The target is a DUF6894 family protein from Methylobacterium.

Target sequence: MEVHMICRFYFDLADGHTAIQDEEGVEADNYDQALRQASAEIDAMHVRGEMAGIAPYWQLVIRDENGTILSSIPLS

Starting binder: VLEEFRAQGGTREETLERLERDIEIAEDELKEAYRRVRLEGRATEEDVRRMRRAMERIQELWEAYDELAAQ

In silico complex, binder last:
């Protein structure tokens, strides 16, 4: 069975004081695909800009279009 | 960082306000760099460098703000 439900997920940045909301979001078939996209973006950031020096508190927060926090991924 | 802000003179409240303004500027820089990353779907070296600098600046400013506010 082929099920294509386009969902929109948002990748916010947060460190405990500051929160930067992703206003664009991404379209993904489901949460697992959104998680893989977020991980790939984090990996790309490490290759291009060396995020290793960033304080351990910065995270990429995956939020659905209802505002529900689904997971948080450290950028370090 | 706090010493740099204190050297500008003014009251404690005025110094806190300047810190808040610089925090907002740094947060806007981070938002702008991140928006480009989100629109392109892939981080460029320049965008990531700007994000990292903004993140470091935000942390410096909040540390100074918290220290001064605790006095």
């Amino acid at each position: 069975m082929e099920v294509h439900m386009i969902c929109r997920f948002y990748f916010d940045l947060a460190d405990g004081h500051t929160a930067i909301q992703d206003e664009e979001g991404v379209e993904a078939d489901n949460y697992d695909q959104a998680l893989r996209q977020a991980s790939a973006e984090i990996d790309a950031m490490h290759v291009r800009g060396e995020m290793a020096g960033i304080a351990p508190y910065w995270q990429l927060v995956i939020r659905d279009e209802n505002g529900t926090i689904l997971s948080s991924i450290p950028l370090s | 960082v706090l010493e740099e802000f204190r050297a500008q003179g003014g009251t404690r409240e005025e110094t806190l306000e300047r810190l808040e303004r610089d925090i907002e500027i740094a947060e806007d820089e981070l938002k702008e760099a991140y928006r480009r990353v989100r629109l392109e779907g892939r981080a460029t070296e320049e965008d990531v460098r700007r994000m990292r600098r903004a993140m470091e600046r935000i942390q410096e400013l909040w540390e100074a703000y918290d220290e001064l506010a605790a006095q």

All structures and effects described here are computed, not measured in an experiment.

For valine 48 to glutamate, methionine 55 to glutamate and tryptophan 62 to arginine, made together in the binder, predicted binding is far lower. Originally, Val48 rests on the target's Met45 and Met51, Met55 sits among its Leu13, Met51, Ile54, Trp58 and Leu75, and Trp62 meets its His17 and Thr18. The mutant cannot be placed reliably on the target. Charging this largely nonpolar face of helix 3 is the likely problem, though no single mutation can be blamed. The starting binder remains the reference, the best design so far.

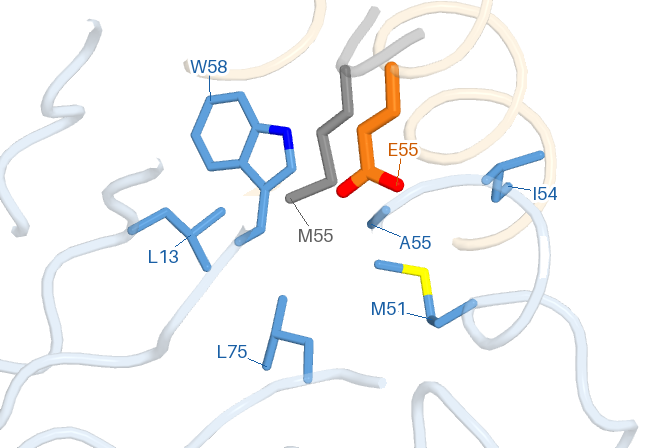
Methionine 55 to glutamate, with the old side chain gray, the new one orange, and target residues including Leu13, Met51, Ile54 and Trp58 blue. Here and below, any dashes link polar atoms that lie close in one sampled model; the text follows the consensus of the predictions, so the two can differ.

If you change leucine 39 to valine, predicted binding stays put. Both versions of this binder loop residue touch the target's Glu24, so the shorter one appears sufficient. The reference keeps leucine.

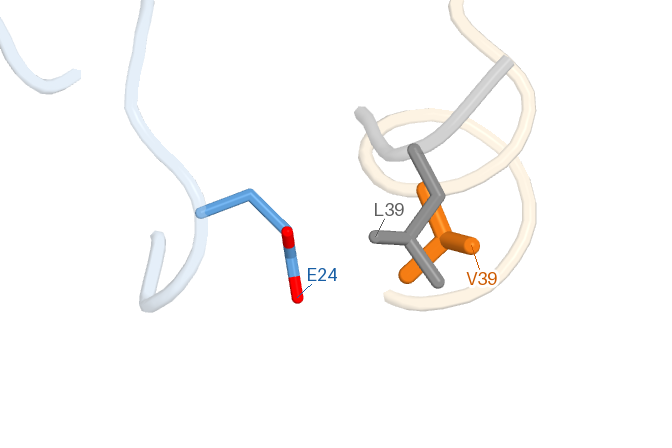
Leucine 39 to valine, beside the target's Glu24.

Consider leucine 30 to methionine, which is expected to leave binding about the same. In helix 2, Leu30 lies against the target's Leu13, Ile20 and Trp58. Methionine loses Trp58 but holds the other two, which may be enough for a similarly hydrophobic residue. Leu30 stays.

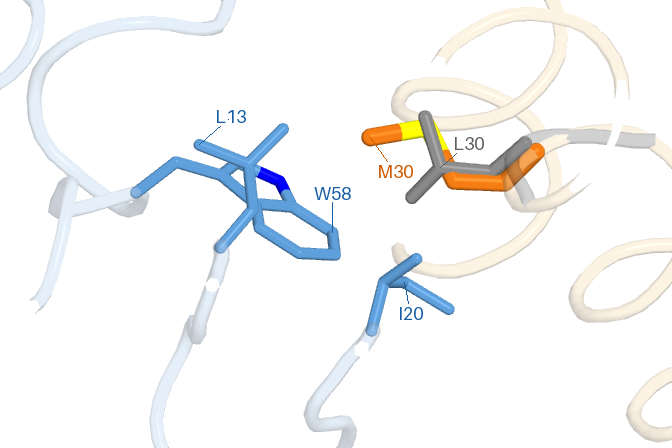
Leucine 30 to methionine, with the target's Leu13, Ile20 and Trp58.

With glutamate 27 to threonine, the modelled complex seems about as tightly bound. This helix 2 position gives up its hydrogen bond to the target's Thr18 while still leaning on that residue, which suggests the bond adds little. The mutation is not kept.

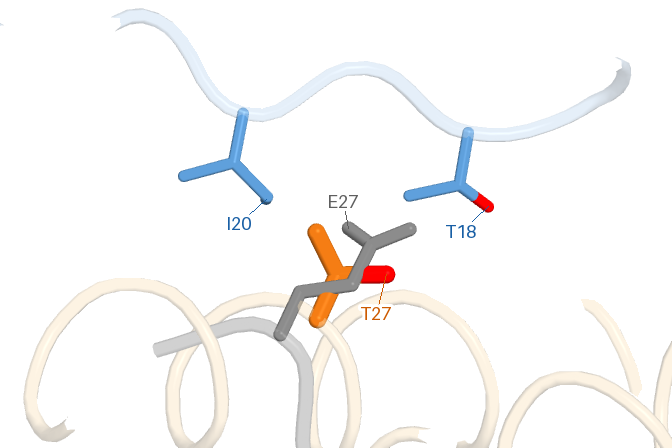
Glutamate 27 to threonine, near the target's Thr18 and Ile20.

For glutamine 59 to threonine, predicted binding is higher. Gln59, in helix 3, only grazes the target's Asp15, Ala55 and Trp58, whereas threonine forms a hydrogen bond to Trp58. A short side chain has little freedom to lose on binding, so its hydroxyl probably makes that bond cheaply. This design becomes the reference.

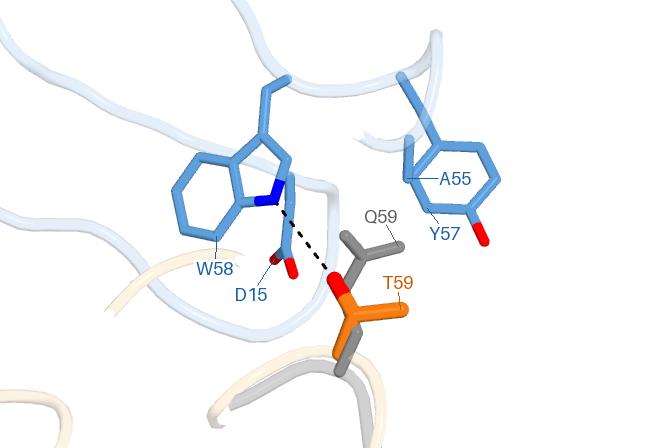
Glutamine 59 to threonine, with the target's Asp15, Ala55, Tyr57 and Trp58.

If you mutate glutamate 45 to proline, computed binding holds steady. The position lies early in helix 3, where proline is generally easiest to accommodate. Glutamate only brushes the target's Arg48 in this reference, and proline is similarly tentative with Arg48 and Glu50. The reference is unchanged.

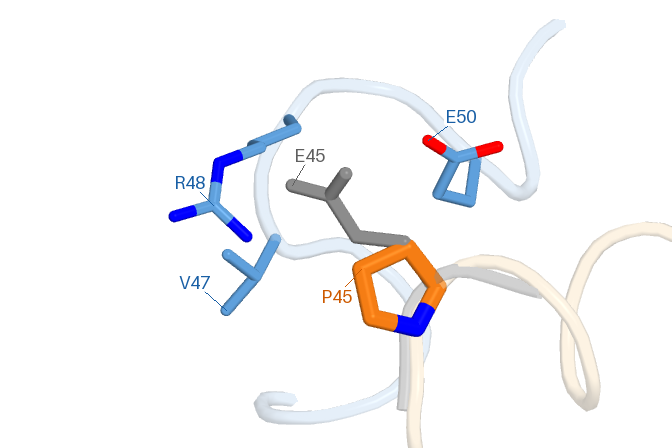
Glutamate 45 to proline, near the target's Val47, Arg48 and Glu50.

Consider lysine 31 to isoleucine, which leaves predicted binding much as it was. From helix 2, Lys31 lies on the target's Ile20 and forms a salt bridge with its Glu23. Isoleucine preserves only the nonpolar contact, so the charge pair looks dispensable. The reference retains lysine.

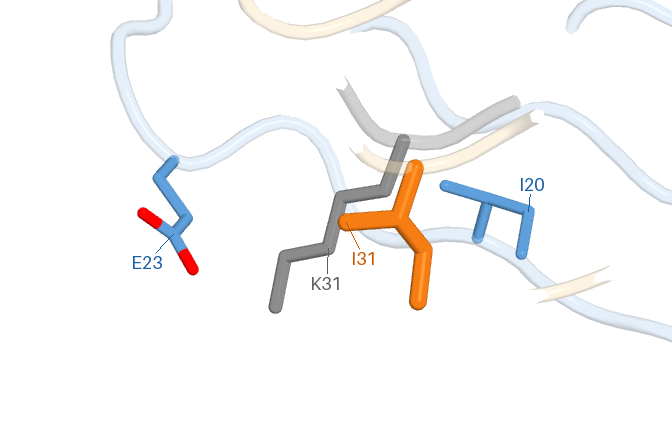
Lysine 31 to isoleucine, beside the target's Ile20 and Glu23.

With the binder's aspartate 22 changed to glutamate, the complex is predicted to be about as tight. Neither residue makes a lasting contact with the target from this part of helix 2, and the charge is the same. The mutation is dropped.

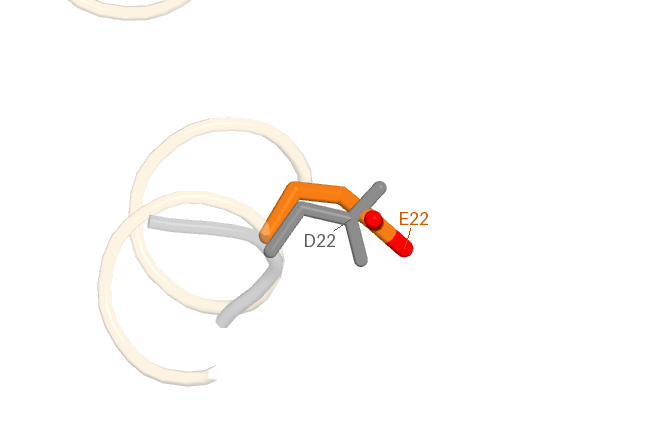
Binder aspartate 22 to glutamate, with no target residue close enough to draw.

For valine 48 to leucine, modelled binding is stronger. In the reference, this helix 3 valine touches the target's Met45. Leucine instead reaches the target's Arg48 and Glu50, and the binder's Thr59 also settles against the target's Ala55. Extra reach may explain the gain, since even charged residues offer carbon stems to lean on, and leucine also suits a helix better than valine. This is the new reference.

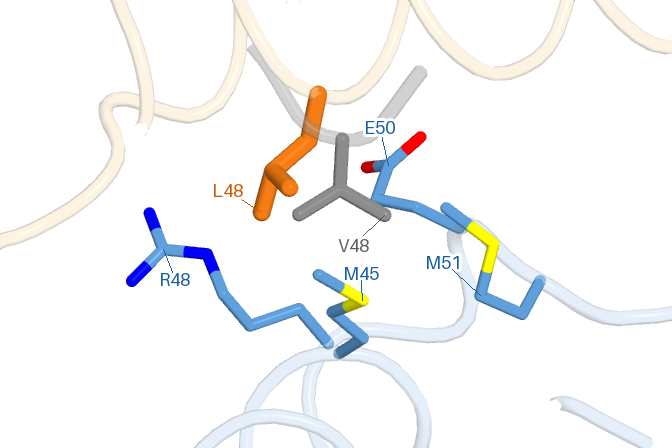
Valine 48 to leucine, among the target's Met45, Arg48, Glu50 and Met51.

If you combine arginine 42 to glycine, glutamate 45 to proline and glutamate 56 to valine, predicted binding goes up. Loop position 42 has no stable target contact before or after. Pro45 gives up the salt bridge that Glu45 makes with the target's Arg48 in this reference, and merely skims its Glu50. In helix 3, Val56 sits against the target's Ile54, which glutamate hardly reached. The binder's Arg49 also pairs with the target's Glu50, and binder Met51 and Met55 both gain contact with target Met51.

A nonpolar partner for Ile54 is a plausible contributor, but the credit cannot be divided. All three mutations join Leu48 and Thr59 in the reference.

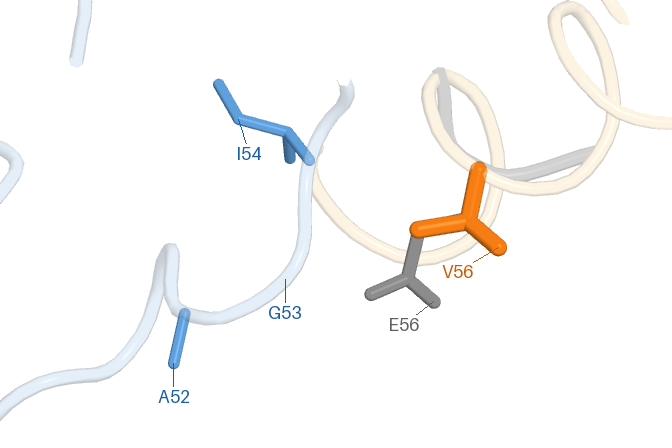
Glutamate 56 to valine, with the target's Ala52, Gly53 and Ile54.

Consider tyrosine 34 to leucine, proline 45 to glutamate and leucine 48 to glutamate, which together are predicted to worsen binding. In helix 2, Leu34 still touches the target's Leu13 but cannot reproduce tyrosine's hydrogen bond to the backbone of its Phe11. Glu45 scarcely reaches the target's Arg48, while Glu48 forms a salt bridge there in place of leucine's contacts with Met45 and Glu50. The binder's Met51 also comes away from the target's Met45 and Met51. These losses may add up, and the reference stands.

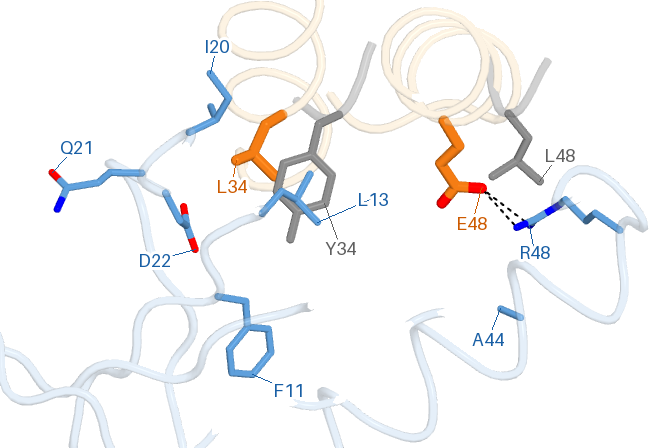
Tyrosine 34 to leucine and leucine 48 to glutamate, with target residues including Phe11, Leu13, Asp22 and Arg48.

With lysine 31 to glutamate, the modelled complex seems about as tightly bound. The salt bridge with the target's Glu23 gives way to neighbouring negative charges, yet contact with its Ile20 survives. As with isoleucine, charge appears to matter little here. Lys31 stays.

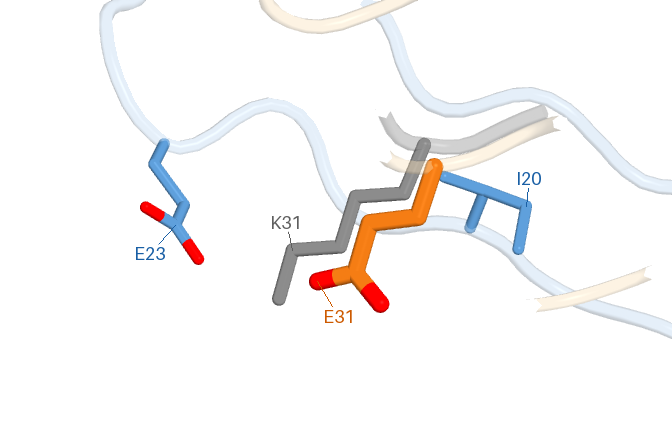
Lysine 31 to glutamate, beside the target's Ile20 and Glu23.

For leucine 48 to glutamate alone, predicted binding is steady. Glutamate loses the target's Met45 and lies against the like-charged Glu50, but a salt bridge with the target's Arg48 may compensate. This fits the idea that reach counts for more than hydrophobicity at this position. The reference keeps Leu48.

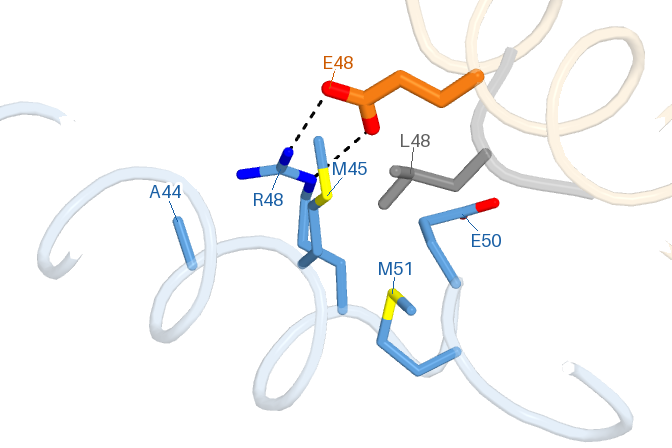
Leucine 48 to glutamate, with target residues including Met45, Arg48 and Glu50.

If you change only tyrosine 34 to leucine, computed binding hardly moves. Contact with the target's Leu13 persists, and the binder's Arg38 takes over the hydrogen bond to the target's Phe11 backbone, perhaps covering the loss. Since Leu34 and Glu48 are each tolerated, their earlier setback with Glu45 probably reflects the combination, though Glu45 is not tested alone on this reference. Tyr34 is retained.

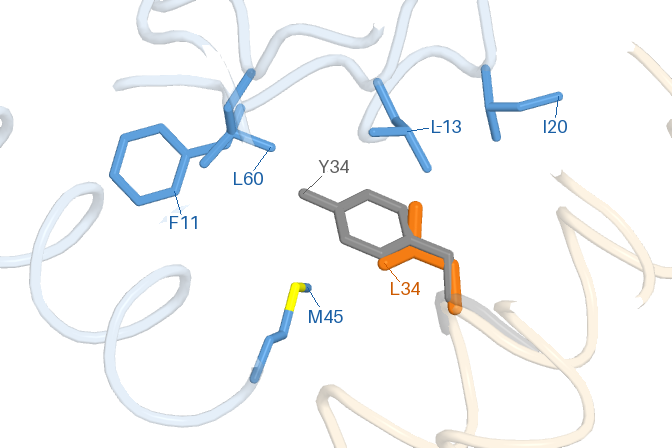
Tyrosine 34 to leucine, with target residues including Phe11, Leu13 and Ile20.

Consider the binder's methionine 51 to isoleucine, which is expected to leave binding roughly alone. From helix 3, methionine spans the target's Leu13, Met45 and Met51, while isoleucine touches only the last. The binder's Met55 shifts from target Met51 to Leu13, possibly making up the difference. The mutation is not carried forward.

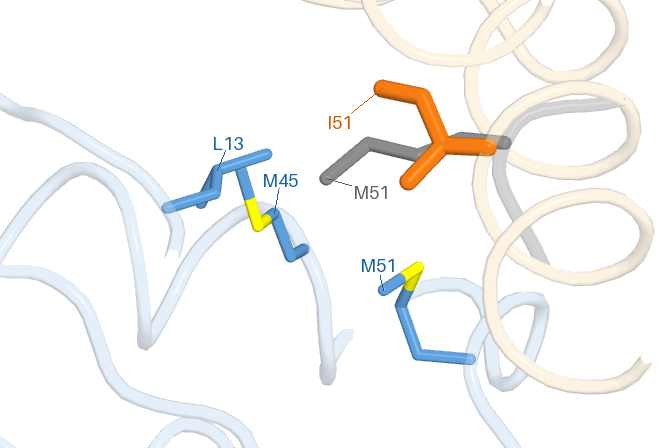
Binder methionine 51 to isoleucine, with the target's Leu13, Met45 and Met51.

With arginine 38 to tyrosine, the predicted complex seems more loosely bound. Arg38, in helix 2, lies on the target's Phe11 and forms salt bridges with its Asp22 and Glu41. Tyrosine touches all of these, adds the target's Val26 and hydrogen bonds to Asp22, but it is neutral. The added packing apparently cannot replace a positive charge between two carboxylates. Arg38 stays.

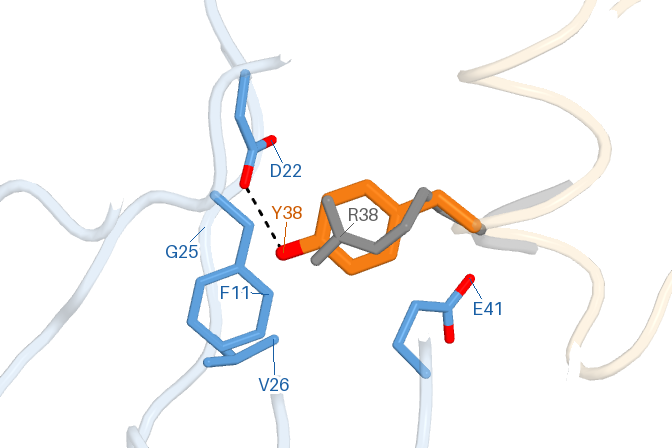
Arginine 38 to tyrosine, with target residues including Phe11, Asp22, Val26 and Glu41.

The best design overall carries arginine 42 to glycine, glutamate 45 to proline, valine 48 to leucine, glutamate 56 to valine and glutamine 59 to threonine. Its predicted binding is far better than the starting binder's, and its interface is modelled with confidence.

Final sequence: VLEEFRAQGGTREETLERLERDIEIAEDELKEAYRRVRLEGGATPEDLRRMRRAMVRITELWEAYDELAAQ

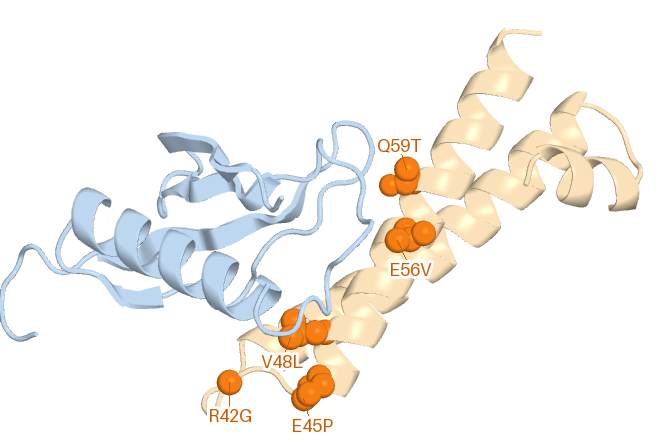
The whole final complex, with the target pale blue, the binder pale orange and the side chains that differ from the start as orange spheres.

Against this target, the predictions favor a hydrophobic face across helices 2 and 3. Binder Leu30, Tyr34, Met51, Met55, Val56 and Ile58 cover the target's Leu13, Ile20, Met45, Met51, Ile54 and Trp58. Around that face, they favor arginine at binder position 38 for the target's Asp22 and Glu41, threonine at 59 to hydrogen bond with its Trp58, and something longer than valine at 48. Binder Trp62 and Asp66 hold the target's His17 and Thr18 loop, and Arg49 pairs with its Glu50, though none of these is tested alone.

Binder positions 27, 31 and 39 tolerate the substitutions tried, and 30, 34 and 51 each accept another hydrophobic residue. The predictions argue against trading the charge at 38 for an aromatic ring, charging 48, 55 and 62 at once, or assuming that mutations tolerated separately will be tolerated together.